# How mutations reshape an antibody Fv against a DUF6906 domain-containing protein

The target, a DUF6906 domain-containing protein: MLYHKRREKERRQIMRRGKKPTRKQKIRLGQAGLAPENWLVVKQKANGELIILNKYHDTIRVIPPLAG

The starting Fv: VH: QVQLVQSGAEVKKPGASVKVSCKAFGYTLTNSLIHWVRQAPGQGLEWVGWILYLLGLTRYAQKFQGRVTMTRDTSISTAYMELSRLRSDDTAVYYCARELLYVGKVETSWGQGTMVTVSS VL: DIQMTQSPSSVSASVGDRVTIACQASQYIDNELNWYQQRPGKAPQLLIYAASNLASGVPSRFSGSGSGTDFTLTINSLQPEDFATYYCQQDLLSVRTFGGGTKLEIK

Backbone model:
Amino acid sequence: MLYHKRREKERRQIMRRGKKPTRKQKIRLGQAGLAPENWLVVKQKANGELIILNKYHDTIRVIPPLAG
Amino acid sequence: QVQLVQSGAEVKKPGASVKVSCKAFGYTLTNSLIHWVRQAPGQGLEWVGWILYLLGLTRYAQKFQGRVTMTRDTSISTAYMELSRLRSDDTAVYYCARELLYVGKVETSWGQGTMVTVSS
Amino acid sequence: DIQMTQSPSSVSASVGDRVTIACQASQYIDNELNWYQQRPGKAPQLLIYAASNLASGVPSRFSGSGSGTDFTLTINSLQPEDFATYYCQQDLLSVRTFGGGTKLEIK
Repeated sequence: MLYHKRREKERRQIMRRGKKPTRKQKIRLGQAGLAPENWLVVKQKANGELIILNKYHDTIRVIPPLAG
Repeated sequence: QVQLVQSGAEVKKPGASVKVSCKAFGYTLTNSLIHWVRQAPGQGLEWVGWILYLLGLTRYAQKFQGRVTMTRDTSISTAYMELSRLRSDDTAVYYCARELLYVGKVETSWGQGTMVTVSS
Repeated sequence: DIQMTQSPSSVSASVGDRVTIACQASQYIDNELNWYQQRPGKAPQLLIYAASNLASGVPSRFSGSGSGTDFTLTINSLQPEDFATYYCQQDLLSVRTFGGGTKLEIK
């Protein structure tokens, strides 16, 4: 398997874990200084933390839960 | 603060495998990437890959794809790197490093390094 | 993968000197460039992130600049503890890459 094909398979696997952000999640992304259209939500944890994935760079970040 | 403590030095023959551990003390790794970075004697830093601690997702540098496996055991706050089919040019110090993934915070911590020597 | 090229590979300088180290990315990385300091026998330590932001506890004599593909680390008024090896690293992509390093030696 060529390196580029393996890399593309890895991208597809990650993208399947992500969902388009909801309206509330888009607001949280904007408050964190991020452009919501560039990110997918992989998981919202029970404590409110968001695990997010950049659609173009495969980068992963975590947004802290909203206070109160 | 986070302390990352790595397993001890290893001496291996060509063709063998090595598994290096990296244990966290002081807090959980749940919002972290754990990187592995190596440095051959007298040489520069070389990124091997990372594991997303919470989900076990991995990324490897192209040159290690097919020979490296990164795992973790969340019950003991430990990450692992296993490198197979060792050859002499795999001789290096292997570091683990933690990257906090929170937006707006920058925290990094490095383990003390593990010397892996591959010789016939 | 993105290649990172550092220059020079080594530099000799005296205490009090101003030193500049360059780093070039093989493609556009915006400002997603980190600088690490590694003293002999020690693990690397983060020095600068996002091209120009000092990590916690880093003296103000260190500064970083650049964006796109060309980046610079500057050390003003070099101190004895600054004799170390310096690495740039891109973290735009999830697959990270380091530059080849610049060894700063006492003259």

HC and LC mark the antibody's heavy and light chains, and numbering is sequential along each chain. All structures and binding outcomes here come from computation, not measurement.

The site centers on a target strand running from D58 to I63. HC L101, Y102 and V103 in CDR-H3 lie along it, making backbone hydrogen bonds with target V62. CDR-L3 meets target H57 and D58, while CDR-H1 and CDR-H2 reach target K45.

## HC L101Q and HC Y102V

HC L101 packs against target I60, R61 and V62, while HC Y102 hydrogen-bonds to target E49 and touches V62 and P64. The variant behaves as a severely compromised binder in the prediction. No reliable pose emerges, but losing hydrophobic contact with the strand is a plausible cause.

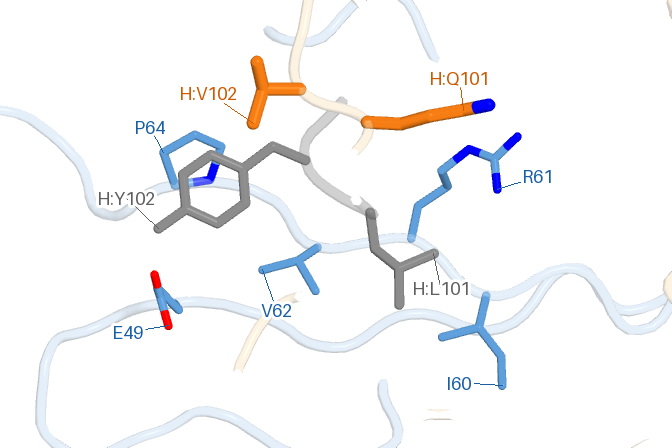
HC L101Q and Y102V overlaid on the earlier pose near target E49, I60, V62 and P64, with old side chains gray, new ones orange and target residues blue. Only one of the repeated predictions is pictured each time, with dashes for its possible hydrogen bonds; only those that persist from model to model count as bonds in the text.

## HC E99M and HC L101V

HC E99 only grazes target R61, whereas HC L101 covers target I60 through V62. Against the current lead, still the starting Fv, this pair likely loses heavily on binding. Its placement is uncertain. Valine is hydrophobic but may be too short to replace leucine.

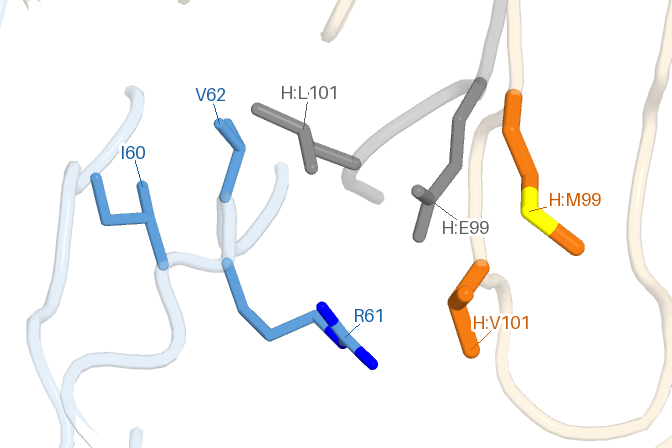
HC E99M and L101V overlaid on the earlier pose beside target I60, R61 and V62.

## HC R59V and HC Y102F

HC R59 in CDR-H2 forms a salt bridge with target D58 and contacts E10 and I14. HC Y102 hydrogen-bonds to target E49. Checked in silico, this looks like a downgrade. There is no dependable pose, and either lost polar group could be responsible.

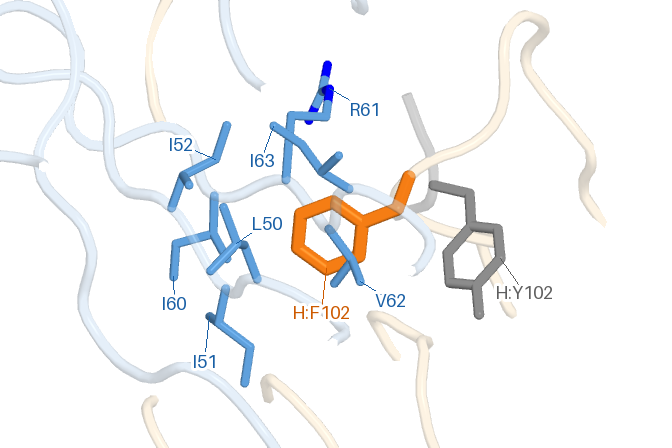
HC Y102F overlaid on the earlier pose near target I51 and I60 through I63.

## HC L101V and LC L92T

HC L101 sits on the central strand, and LC L92 in CDR-L3 rests against target H57. The variant is modelled as a much poorer binder, without a settled pose. Both variants containing HC L101V fare badly, making it the main suspect.

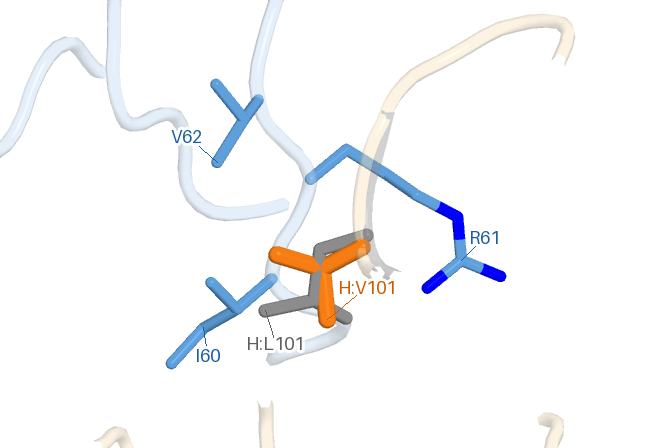
HC L101V with target I60, R61 and V62.

## HC V103I and LC V95I

HC V103 contacts target R61 and pairs with the V62 backbone, while LC V95 brushes target R7. Against the current lead, the pair likely ties on binding. HC I103 keeps those contacts and adds target L34, and LC I95 has no steady partner. The extra methyl groups seem tolerated but are not kept.

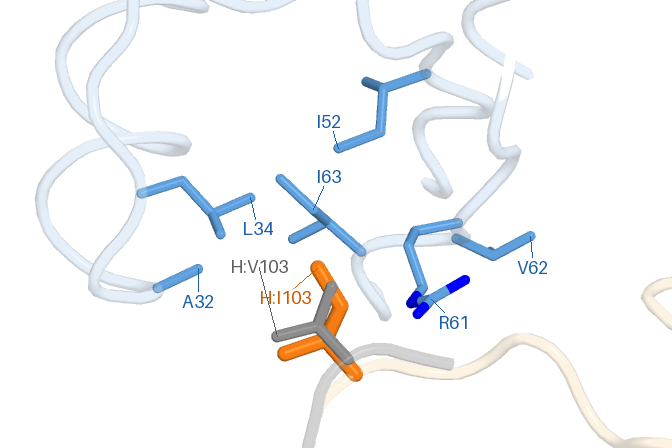
HC V103I among target A32, L34, R61, V62 and I63.

## HC E99Q

This mutation neutralizes a CDR-H3 acid at the fringe of target R61. In silico, it looks like a wash. HC Q99 makes the same faint contact, suggesting the charge contributes little in this background.

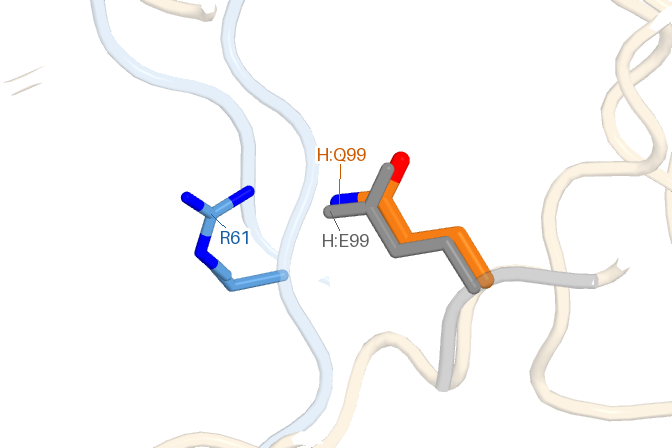
HC E99Q beside target R61.

## HC L57Y and LC L93Y

HC L57 in CDR-H2 touches target I14, and LC L93 touches target H57. The variant behaves as an improved binder in the prediction and becomes the current lead. LC Y93 stays against target H57, while HC Y57 only skims target R17 and V42. These contacts do not explain the gain or assign it to either tyrosine.

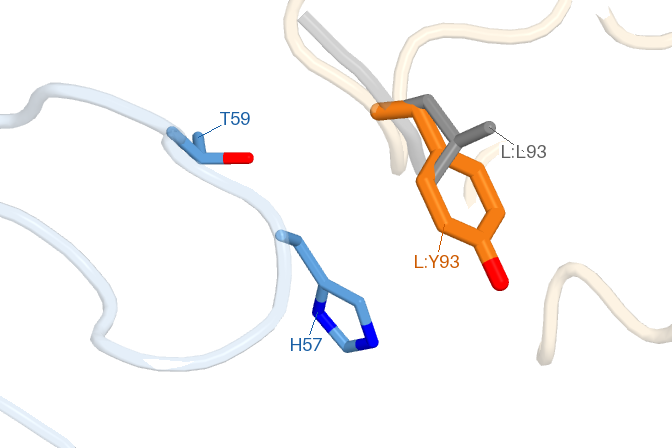
LC L93Y with target H57 and T59.

## LC E32K

This reverses the charge of a CDR-L1 residue in marginal contact with target R61. It likely wins on binding against the current lead and is carried forward. LC K32 has no stable target contact, but HC E99 now forms a salt bridge with target R61. Removing a competing acid may let that arginine settle differently.

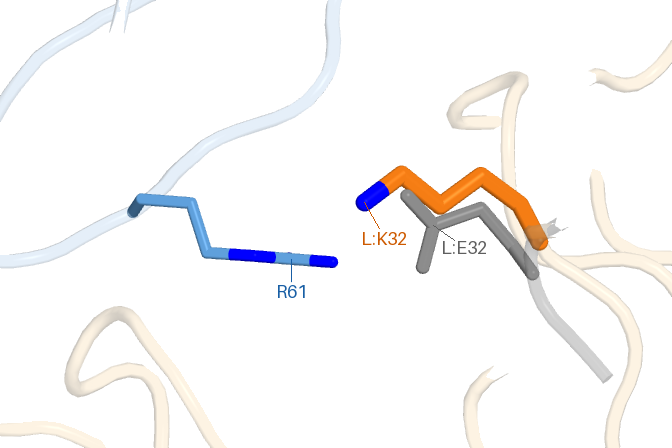
LC E32K near target R61.

## HC L101S and HC V103E

Both original residues pack against target R61 and hydrogen-bond to the V62 backbone. Checked computationally, the pair looks like a major downgrade. No trustworthy pose results. A small alcohol and an acid probably cover the strand's hydrophobic side chains poorly, even with an arginine nearby.

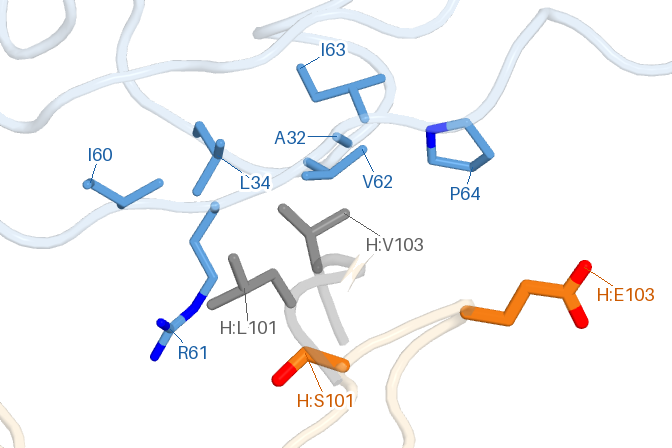
HC L101S and V103E overlaid on the earlier pose near target L34 and I60 through P64.

## HC L101D

Here only the leucine over target I60, R61 and V62 changes. The variant is predicted to be a badly compromised binder and cannot be placed reliably. This isolates HC position 101 as important. The likely cost is losing leucine's packing while pulling a charge out of water.

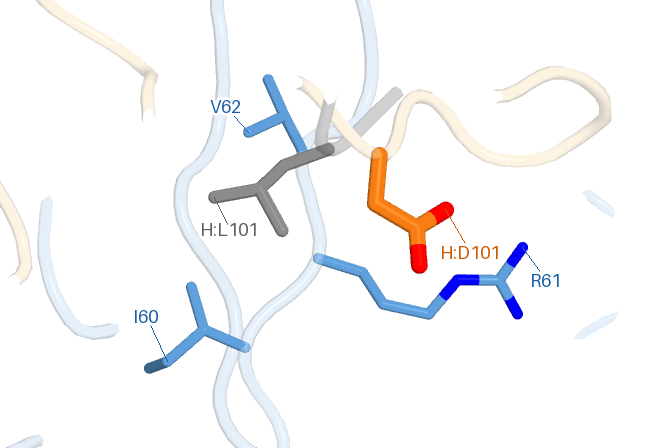
HC L101D beside target I60, R61 and V62.

## HC L54D and LC Y93L

HC L54 in CDR-H2 leans on target K45, and LC Y93, against target H57, returns to leucine. The pair likely wins on binding and becomes the current lead.

HC D54 forms a salt bridge with target K45 and touches I51, while LC L93 keeps the target H57 contact. HC L55 also gains target I51 and LC S94 gains target T59, though the HC E99 salt bridge disappears. Pairing an acid with the lysine is the most plausible benefit, but the two mutations are not separated.

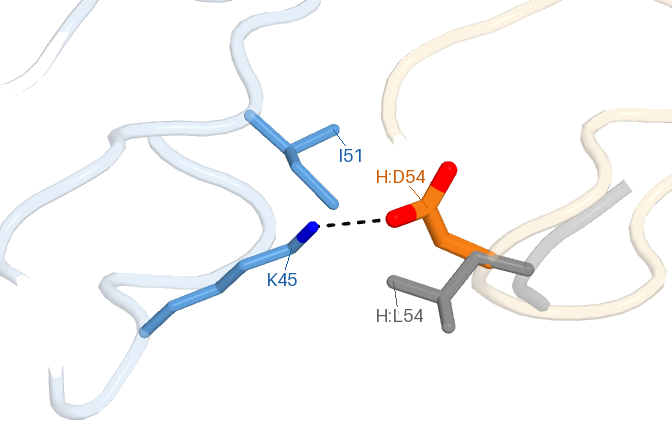
HC L54D with target K45 and I51.

## HC V103I and LC S94R

HC V103 now touches target R61 and I63. LC S94 makes a backbone hydrogen bond with target H57 and fits against D58 and T59. In silico, this looks like a steep downgrade.

LC R94 gains a salt bridge to target D58 but loses the backbone bond and the T59 contact. HC I103 again reaches target L34. Since that isoleucine was tolerated earlier, the arginine is the likelier cause.

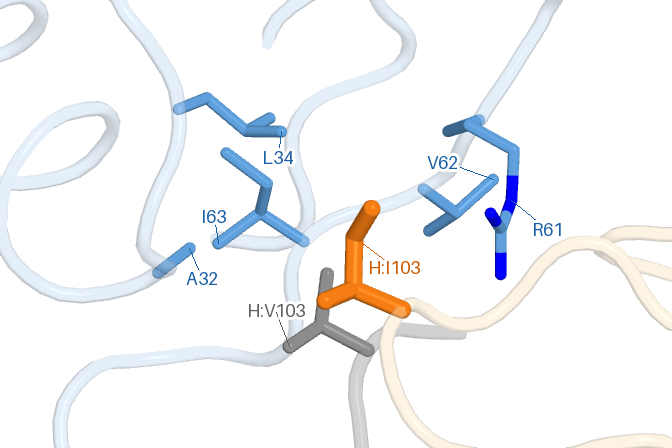
HC V103I near target A32, L34, R61 and I63.

## HC L101M and HC V103Q

Together, the original residues cover target I60 through I63. The variant behaves as a far weaker binder in the model, with no well-defined pose. Methionine's flexibility, glutamine's polarity or both may spoil the fit.

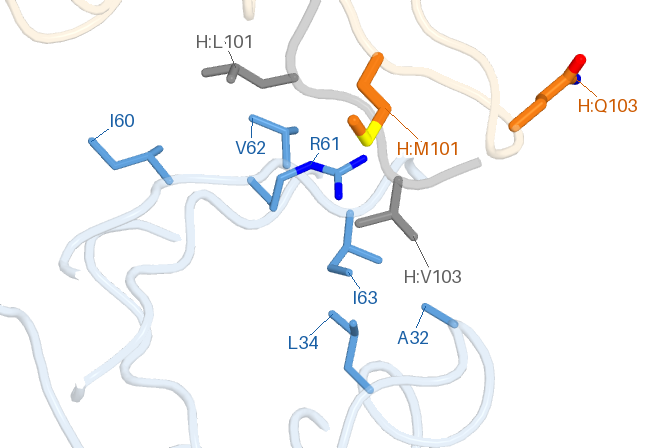
HC L101M and V103Q overlaid on the earlier pose near target L34 and I60 through I63.

## LC S94K

This changes just the serine that meets target H57, D58 and T59. Against the current lead, it likely loses on binding. LC K94 retains only the target D58 contact, and HC V103 comes off target I63. A long side chain apparently disrupts the close backbone approach to target H57.

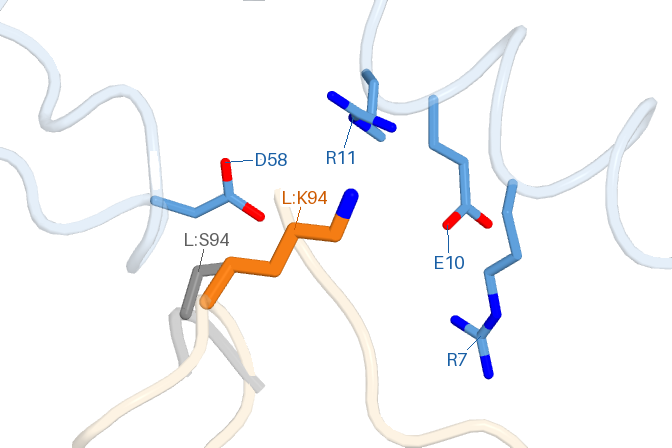
LC S94K near target R7, E10, R11 and D58, with the old binder overlaid on the new pose.

## HC Y57I and HC V103Y

In the current lead, HC Y57 rests on target M15, and HC V103 on target R61 and I63. Checked in silico, the pair looks like a downgrade.

HC I57 contacts target R17. HC Y103 hydrogen-bonds to the target A32 backbone and packs against A32, L34 and I63, but leaves R61. The ring may suit the strand less well despite its new contacts, though either mutation could contribute.

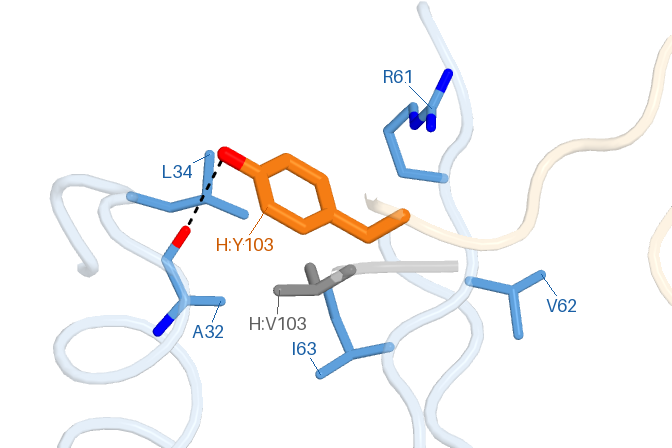
HC V103Y among target A32, L34, R61 and I63.

## HC Y57L

The tyrosine touching target M15 reverts to the starting leucine. The variant is predicted to bind about as well as the current lead, which keeps its tyrosine. HC L57 merely brushes target R17 and I60, so the M15 contact seems dispensable.

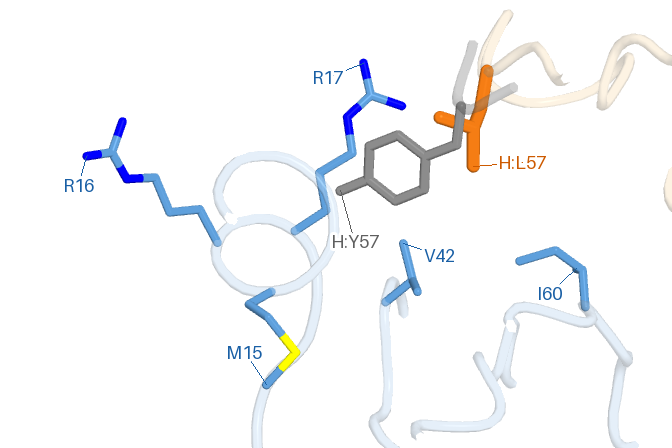
HC Y57L with target M15, R17, V42 and I60.

## HC Y57W and HC Y102R

HC Y57 contacts target M15, while HC Y102 hydrogen-bonds to target E49 and lies against V62 and P64. This pair likely ties on binding, so the current lead stands.

HC W57 spreads over target R17, V42 and I60. HC R102 keeps target P64 and its backbone bond to R61, but loses E49 and V62. HC R59 also ends up near the like-charged target R17. Gains and losses may cancel, or both positions may be permissive.

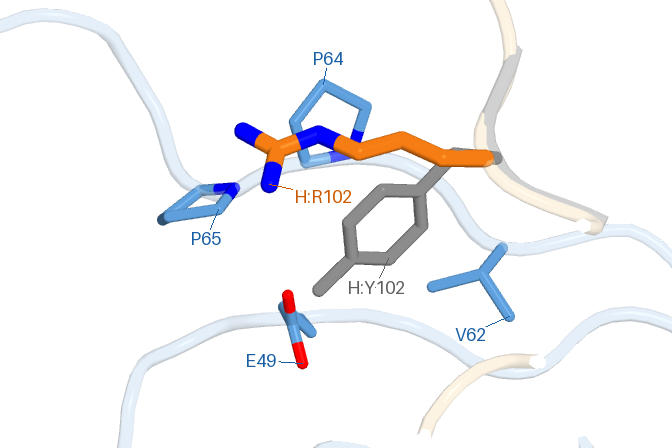
HC Y102R near target E49, V62, P64 and P65.

## HC L52W and LC S94Y

HC L52 in CDR-H2 packs against target I60, and LC S94 pairs with the target H57 backbone. Computationally, this looks like a large downgrade.

HC W52 contacts target I51 and I60, and LC Y94 contacts target I14, D58 and I60. However, the pose shifts, the bond to target H57 goes, and HC L101 loses target R61. The added bulk probably pushes the Fv out of position.

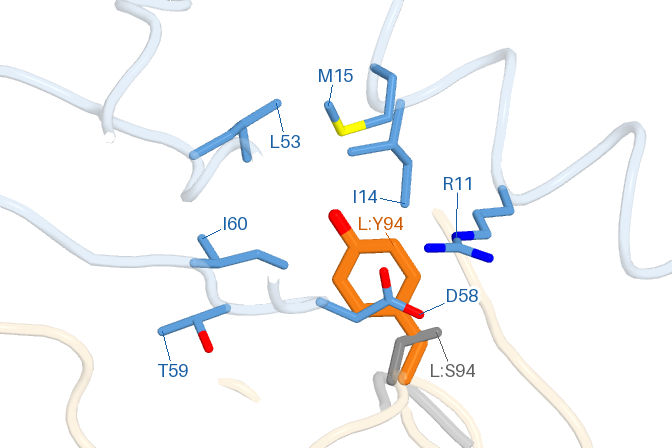
LC S94Y near target I14, D58, T59 and I60, with the old binder overlaid on the new pose.

## The best design and what this target wants

The best design carries HC L54D, HC L57Y and LC E32K. It is predicted to bind far better than the start, with a confidently modelled interface.

Its sequence: VH: QVQLVQSGAEVKKPGASVKVSCKAFGYTLTNSLIHWVRQAPGQGLEWVGWILYDLGYTRYAQKFQGRVTMTRDTSISTAYMELSRLRSDDTAVYYCARELLYVGKVETSWGQGTMVTVSS VL: DIQMTQSPSSVSASVGDRVTIACQASQYIDNKLNWYQQRPGKAPQLLIYAASNLASGVPSRFSGSGSGTDFTLTINSLQPEDFATYYCQQDLLSVRTFGGGTKLEIK

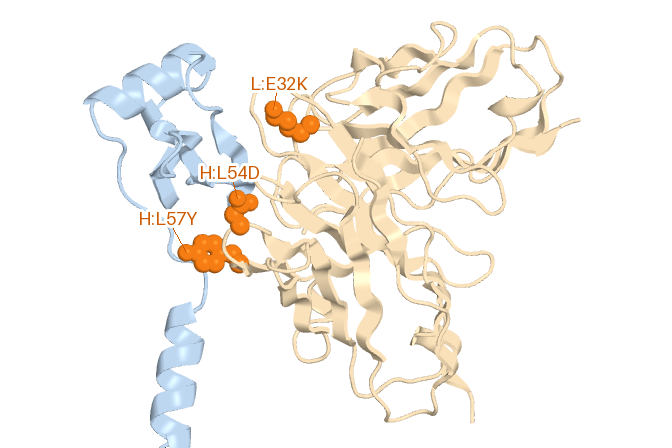
The final complex, with the target pale blue, the binder pale orange and side chains that differ from the start as orange spheres.

The predictions favor backbone pairing at both ends of the target's central strand. At target V62, that goes with leucine at HC 101 and valine or isoleucine at HC 103. At target H57, it goes with a small serine at LC 94.

Around that core, they favor an acid at HC 54 facing target K45, though that evidence comes from a paired mutation, and lysine over glutamate at LC 32. HC 57 accepts several hydrophobic or aromatic residues, and HC 102 accepts tyrosine or, alongside HC W57, arginine.

They argue against replacing HC L101, putting long or bulky residues at LC 94, and enlarging HC 52 and LC 94 together. New side-chain contacts do not appear to make up for disturbed backbone pairing.